The binder covers a patch of helices, loops and a little strand on a ParB/Sulfiredoxin domain-containing protein from Wellingtonvirus, where hydrophobic side chains lie among acidic and basic ones.

The target's sequence is: MSQSELAAYAESYRSDNNDGSEFFFPAHEGHWEERVLHPSDFSDLWSTSAEAREYLEAEIRMRVKDELPHADFVDMLRHGVKCAVIATCINGRYRLWDGHHRVATAIIRNEPITAVVGYRCLSQVI

The starting design, a helical minibinder of 64 residues, is: SKEELVELYMKAFKKILKRLKENGDDEDIDYVVNFATKKLKEVLGNEYTKKEIKRYVKREVAKL

Co-folded model of the target and the binder:
């Protein structure tokens, strides 16, 4: 995918909780690339399988309460993560824009995960 | 129930937040507070604003 296609795709998932965070910059201000990441790259969010499992338990219970499908979470735990997540990287630290279930699953399975990763150019300080 | 869901999410997030506080990872604490606020907003809907929910989350973090 082109930079413009990757940026447009990522922008659709930019969190509205990014007030003041340097990680949630407008996607067109970044350089995007596909990468393979490892569970330890997200250890500031979930450092253990137990932490990831507790999060997924809450997510499943919410889906059951809202009568939304949740079989995809169980299927992902059994068969592994297939779809890339979206994150930004600053100084080797990552923040997710999308794919929290996929990252939690990858931590539980101790598997690498494909990501579309954005990098902001710091030389554009104006 | 909504109360039960809030309790489940806060249980999960408090475990992470306690670890981050013990490690002195202030920037990561802010990240997790914002993420928890987003998830609780999804649970609670229009009953509370994001600002009200974030204040609650921060109050719970201060107890850790």
């Amino acid at each position: 995918m082109s930079q413009s296609e990757l940026a447009a795709y990522a922008e659709s998932y930019r969190s509205d909780n990014n007030d003041g965070s340097e990680f949630f910059f407008p996607a067109h201000e970044g350089h995007w690339e596909e990468r393979v990441l490892h569970p330890s790259d997200f250890s500031d969010l979930w450092s253990t399988s137990a932490e990831a499992r507790e999060y997924l338990e809450a997510e499943i219970r919410m889906r059951v309460k809202d009568e939304l499908p949740h079989a995809d979470f169980v299927d992902m735990l059994r068969h592994g993560v297939k779809c890339a997540v979206i994150a930004t990287c600053i100084n080797g630290r990552y923040r997710l824009w999308d794919g929290h279930h996929r990252v939690a699953t990858a931590i539980i399975r101790n598997e690498p995960i494909t990501a579309v990763v954005g990098y902001r150019c710091l030389s554009q300080v104006i | 129930s909504k109360e039960e869901l809030v309790e489940l999410y806060m249980k999960a997030f408090k475990k992470i937040l306690k670890r981050l506080k013990e490690n002195g990872d202030d920037e990561d604490i802010d990240y997790v507070v914002n993420f928890a606020t987003k998830k609780l907003k999804e649970v609670l809907g229009n009953e509370y604003t994001k600002k009200e929910i974030k204040r609650y989350v921060k109050r719970e973090v201060a107890k850790l």

All structures and binding effects described here are computed predictions rather than measurements. Each round makes substitutions in the parent, the best design so far.

In round 1, do K15R and Y31N improve, impair or maintain binding?

They likely improve it. On the binder's first helix, Arg15 keeps the lysine's salt bridge to target Glu54 and now touches target Ala50. On the second helix, Tyr31 lay against target Leu45 and Arg95 and hydrogen-bonded to the Leu96 backbone; the smaller Asn31 stays against Arg95 and bonds to target Asp44 instead. Binder Phe35 also gains contact with target Trp46. Neither substitution can take the credit alone, and both pass into the new parent.

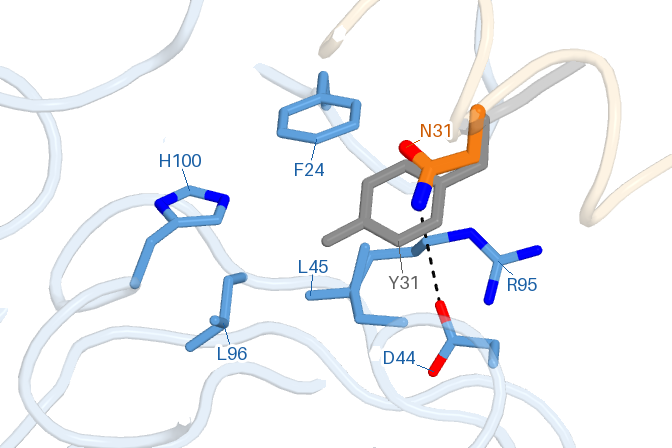
Y31N is shown with the old side chain gray, the new one orange and target residues, including Asp44, Leu45 and Arg95, blue. The close-ups each come from a single predicted structure, whose polar contacts are dashed; some don't hold up in repeat predictions, and the text doesn't count them.

Would A12H and L20Y disrupt binding to the target?

Yes, predicted binding falls sharply. Binder Ala12 rested on target Glu54, whereas His12 meets Trp46 and Tyr55. Binder Tyr20 leans on target Asp44, which the leucine only grazed. Meanwhile binder Phe13 loses target Tyr55, and binder Ile16 loses target Trp46 and Glu51, suggesting that the histidine crowds out its neighbours. The parent stays.

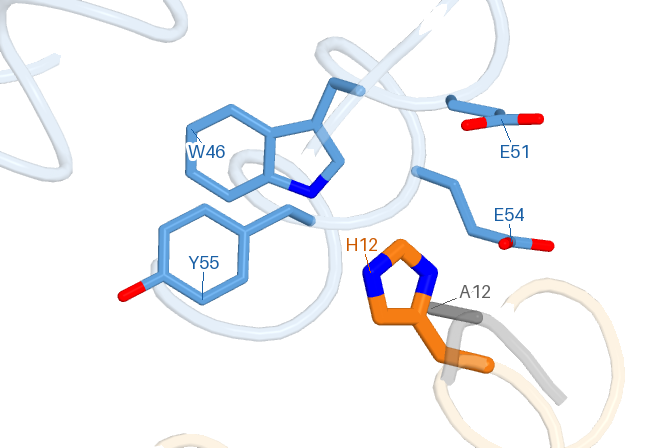
A12H is shown with target Trp46, Glu51, Glu54 and Tyr55.

True or false: would K11F and I16E cost the binder some of its binding?

True, a large loss is predicted, and the variant has no reliable bound structure. In the parent, Lys11 only brushes target Glu54, while Ile16 sits against target Leu45, Trp46 and Glu51. A carboxylate probably suits that greasy, partly acidic spot poorly. Neither substitution is kept.

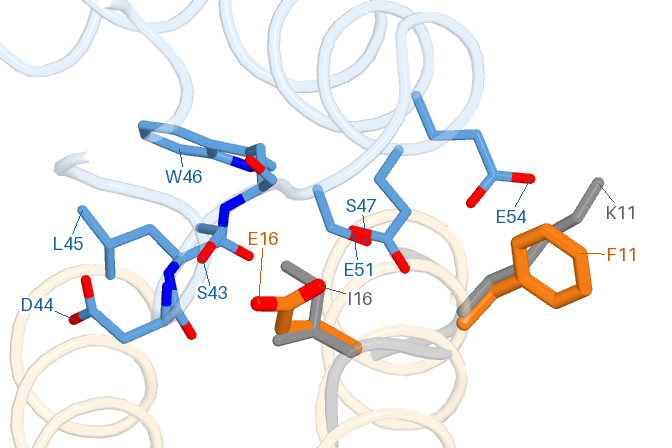
I16E and K11F are laid onto the parent's pose beside target Leu45, Trp46, Glu51 and Glu54.

Are L8K, V32Y and N34Y likely to improve, impair or maintain binding?

They likely impair it severely, so the parent stands. Its Leu8 lies on target Ala58 and Arg61, its Val32 skims target Asp44 and Leu45, and its Asn34 hydrogen-bonds to target Asn18. Lysine might be repelled by Arg61, and the tyrosines may lack room, but the variant's placement is too uncertain to tell.

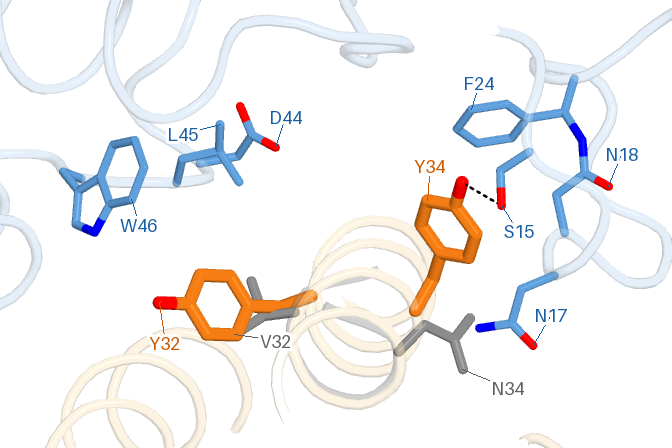
N34Y and V32Y are shown with target Asn17, Asn18, Asp44 and Leu45.

Would Y9V and L20V disrupt binding?

Yes, modelled binding is much weaker. Binder Tyr9 spans target Ala58, Glu59 and Met62 and hydrogen-bonds to Glu59, whereas Val9 hardly reaches Met62. Binder position 20 stays marginal either way. Contacts shift elsewhere, including a new salt bridge from binder Glu27 to target Arg95, but losing the ring and its hydroxyl is the likeliest cause. The parent is unchanged.

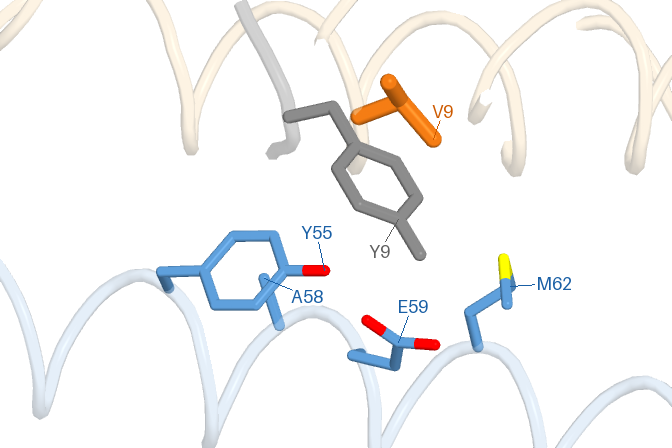
Y9V is shown with target Tyr55, Ala58, Glu59 and Met62.

True or false: would L8A, D28N and V32S cost the binder some of its binding?

False; it is predicted to gain binding. Binder Asp28 formed salt bridges with target Arg93 and Arg95 but sat close to the like-charged Asp44. Neutral Asn28 hydrogen-bonds to target Arg93 and to both the backbone and side chain of Ser43, plausibly relieving that repulsion. Binder Ala8 keeps target Ala58 and gives up Arg61, while binder Ser32, like the valine, only grazes Asp44.

Nearby, target Leu45 gains contact with binder Phe35 and loses binder Ile16, and binder Asn31 now rests on Asp44 without its hydrogen bond. The substitutions' separate contributions are unknown, and all three enter the new parent.

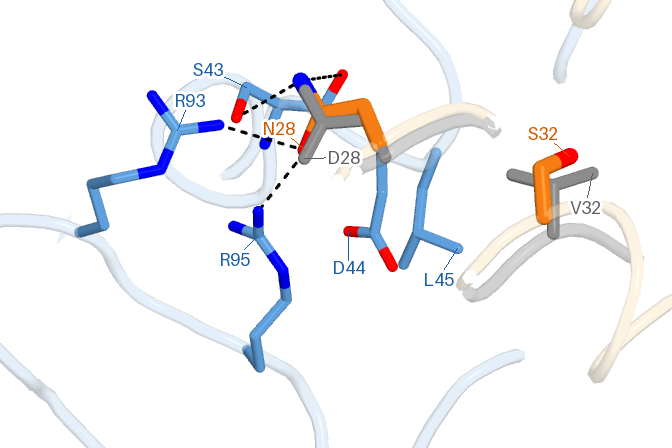
D28N and V32S are shown with target Ser43, Asp44, Arg93 and Arg95.

In round 7, do I16A, E27Y and F35V improve, impair or maintain binding?

They likely impair it greatly, leaving no dependable model of the complex. The parent's Ile16 touches target Trp46 and Glu51, its Glu27 pairs with target Arg93, and its Phe35 nestles among target Leu45, Trp46, Tyr55 and His100. Shrinking both hydrophobic residues probably hollows out the interface. The parent stays.

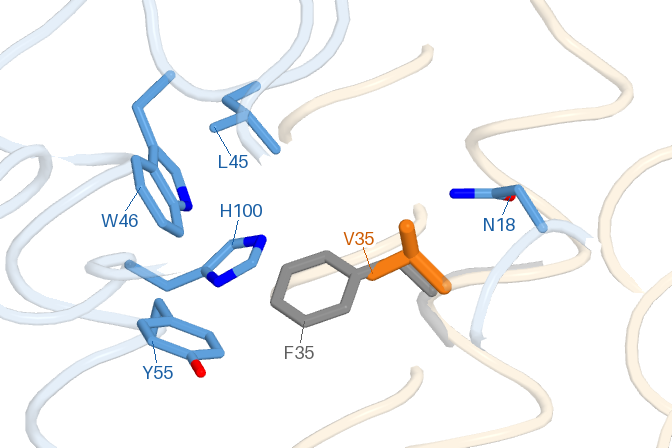
F35V is laid onto the parent's pose among target Leu45, Trp46, Tyr55 and His100.

Would K2R, A8N and A12V disrupt binding to the target?

Yes, computed binding drops steeply, and none is kept. Binder position 2 loses its faint touch on target Lys65, and binder Asn8 leaves target Ala58 and merely brushes Arg61. Binder Val12 reaches target Tyr55 as well as Glu54, while binder Phe13 loses Tyr55 and binder Ile16 loses target Glu51. The same losses accompanied His12, suggesting little room beyond alanine.

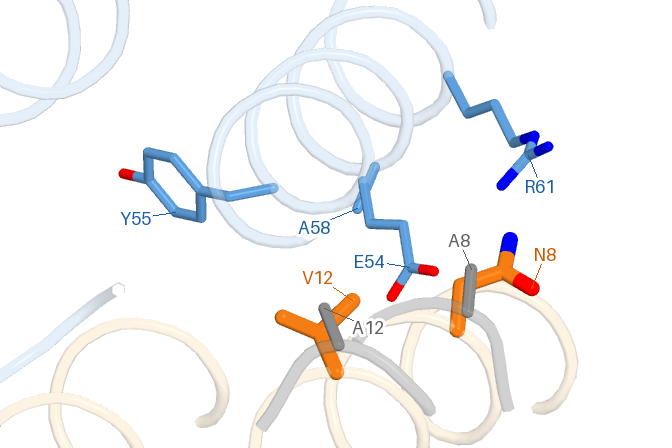
A12V and A8N are shown with target Glu54, Tyr55, Ala58 and Arg61.

True or false: would L5I, K39R and E60R cost the binder some binding?

True, much of it is predicted to go, and the variant cannot be placed reliably. The parent's Leu5 lies against target Arg61, Met62 and Lys65, its Lys39 pairs with target Glu59, and its Glu60 has no steady target partner. Both interface substitutions are conservative, so these contacts do not explain so large a loss. The parent stands.

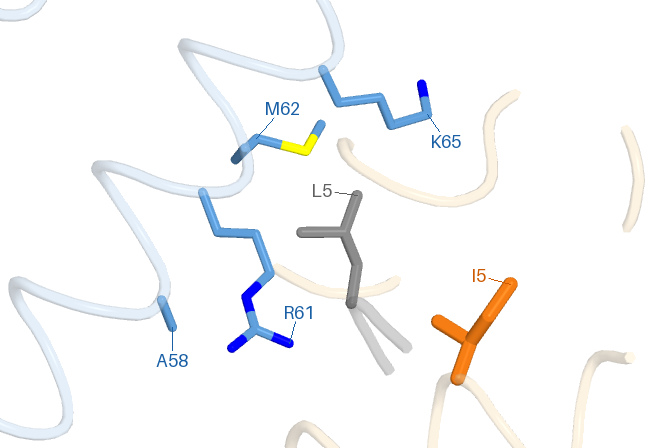
L5I is laid onto the parent's pose beside target Arg61, Met62 and Lys65.

Should R19V, E27D and N28Q improve, impair or maintain binding?

They likely impair it heavily, with no trustworthy bound arrangement, and are dropped. The parent's Arg19 hydrogen-bonds to target Ser47 and the Leu45 backbone and forms a salt bridge with target Glu51; valine's side chain can do none of this. The other substitutions keep their chemistry but change their reach, perhaps straining the links to target Arg93 and Ser43.

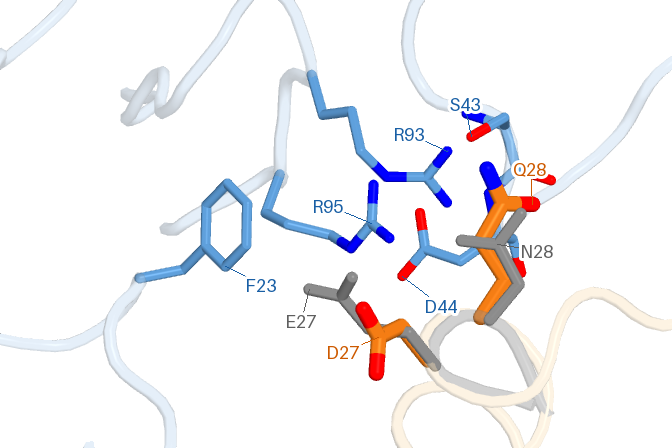
N28Q and E27D are laid onto the parent's pose near target Ser43, Asp44 and Arg93.

Would I16M and N28Y disrupt binding?

Yes, expected binding is far weaker, and the new contacts are uncertain. Flexible methionine may fit target Trp46 and Glu51 less snugly than binder Ile16, and tyrosine is probably too long to reproduce binder Asn28's bonds to target Ser43 and Arg93. The parent is retained.

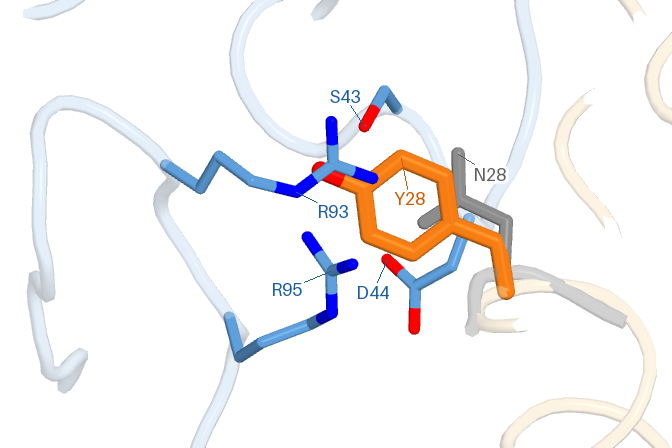
N28Y is laid onto the parent's pose beside target Ser43, Asp44, Arg93 and Arg95.

True or false: would I16L, D25Q and N34H weaken the binder's hold?

True, and by a wide predicted margin, with no well-defined complex. In the parent, the loop residue Asp25 forms a salt bridge with target Arg93, while Asn34 scarcely meets target Asn17. Losing that charge could matter, as could altered branching at binder position 16 against target Trp46. The parent stays.

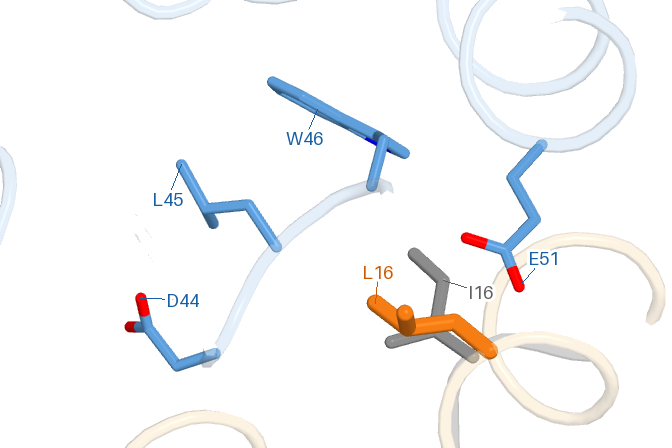
I16L is laid onto the parent's pose beside target Leu45, Trp46 and Glu51.

In round 13, do Y9D, S32Q and F35H improve, impair or maintain binding?

They likely impair it badly, and no credible placement emerges. Aspartate at binder position 9 would put a negative charge near target Glu59, the tyrosine's hydrogen-bond partner. Histidine would offer target Leu45 and Trp46 a more polar ring than binder Phe35. Either could outweigh the change at binder Ser32, which only skims target Asp44. None is carried forward.

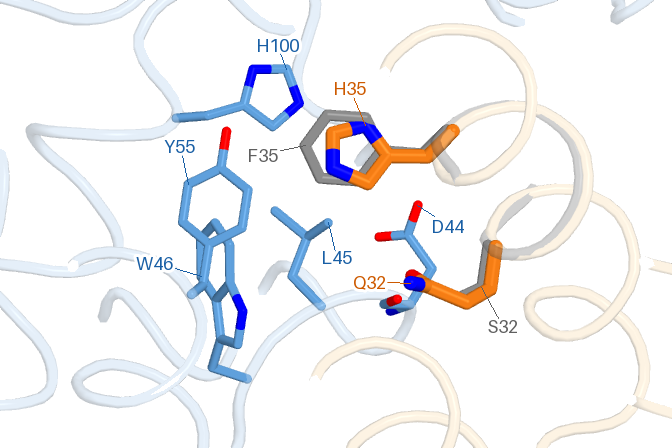
F35H and S32Q are laid onto the parent's pose among target Asp44, Leu45, Trp46, Tyr55 and His100.

Would F35Y and E42K disrupt binding to the target?

Yes, a major loss is predicted, and the bound geometry is doubtful. Binder Glu42 only grazes target Met62, so suspicion falls on the hydroxyl added to binder Phe35, which may find neither room nor a partner among target Leu45, Trp46, Tyr55 and His100. The charge reversal could also contribute. The parent stands.

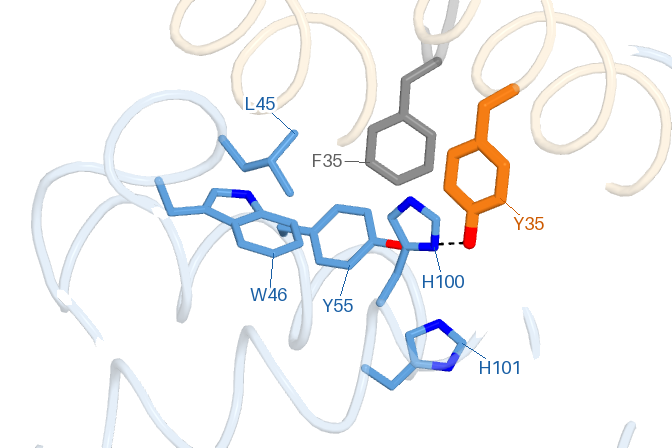
F35Y is shown with target Leu45, Trp46, Tyr55, His100 and His101.

True or false: would E27I, K38A and K39F cost the binder some of its binding?

True, the computed loss is large, and the variant finds no convincing position. The parent's Glu27 and Lys39 form salt bridges with target Arg93 and Glu59 respectively, and its Lys38 rests on target Asn17. Nonpolar replacements cannot make those bridges, which plausibly explains the result. The parent is unchanged.

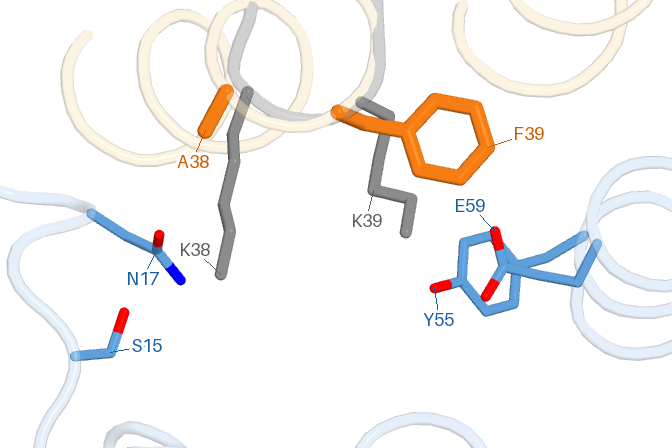
K39F and K38A are laid onto the parent's pose near target Asn17, Tyr55 and Glu59.

Are E27K and F35W likely to improve, impair or maintain binding?

They likely impair it severely, leaving the new contacts unresolved. Lysine at binder position 27 would face target Arg93 with a like charge in place of a salt bridge. Tryptophan may overfill the space that binder Phe35 occupies beside target Trp46 and Tyr55. Neither is kept.

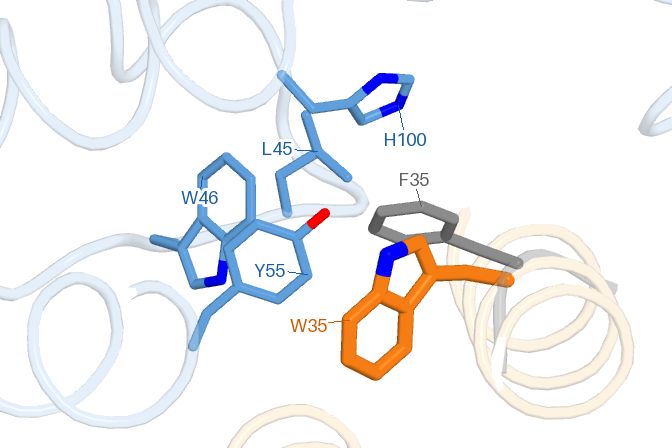
F35W is laid onto the parent's pose among target Leu45, Trp46, Tyr55 and His100.

Would L5M and N28Y disrupt binding?

Yes, predicted binding is far poorer, with no reliable complex. Methionine may fit target Arg61, Met62 and Lys65 less well than binder Leu5. N28Y again accompanies a large loss, consistent with breaking the asparagine's bonds to target Ser43 and Arg93, though it is never tested alone. The parent stays.

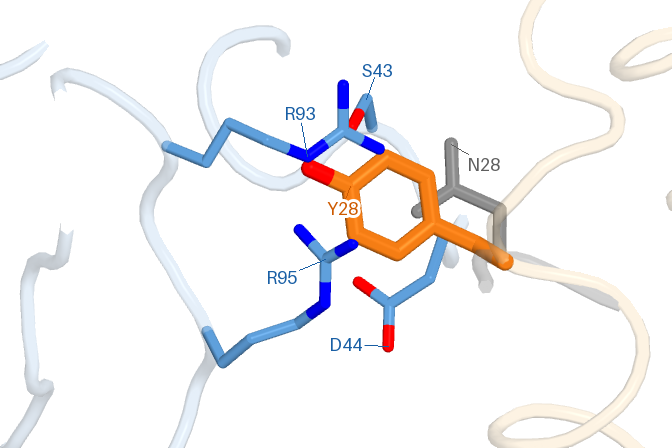
N28Y is laid onto the parent's pose near target Ser43, Asp44, Arg93 and Arg95.

Which design comes out best overall?

The round 6 design does, carrying L8A, K15R, D28N, Y31N and V32S. It is predicted to bind far better than the starting design, and its interface is modelled with confidence.

Its sequence is: SKEELVEAYMKAFKRILKRLKENGDDENIDNSVNFATKKLKEVLGNEYTKKEIKRYVKREVAKL

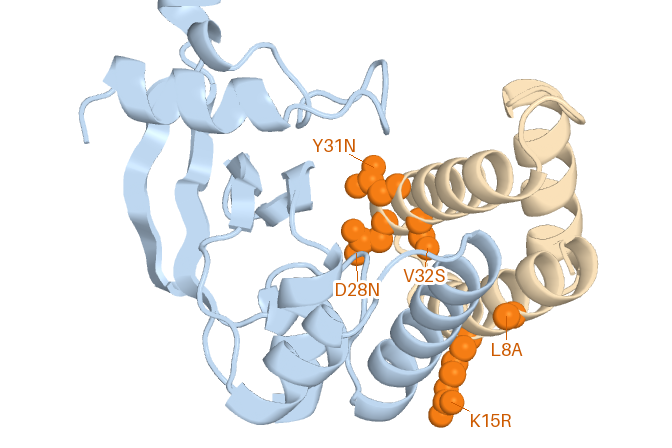
The whole final complex is shown with the target pale blue, the binder pale orange and side chains that differ from the start as orange spheres.

What does this target want from a binder?

Because substitutions always come in groups, each position's preferences are inferred. The predictions favor a closely fitted hydrophobic centre, with binder Phe35, Ile16 and Phe13 covering target Leu45, Trp46 and Tyr55. Beside it, they favor binder Leu5 and Tyr9 against target Met62, and a small alanine at binder position 12; alanine also serves at position 8.

Around that centre they favor matched polar groups: binder Arg15, Arg19 and Lys39 opposite target Glu54, Glu51 and Glu59, acidic binder Asp25 and Glu27 opposite target Arg93, and short, neutral asparagines at binder positions 28 and 31 near target Asp44.

They argue against added bulk at binder positions 12, 28 and 32, removing the ring at 9, and erasing or reversing those paired charges. Every variant that replaces binder Ile16 or Phe35, even with a close chemical relative, is predicted to bind far worse.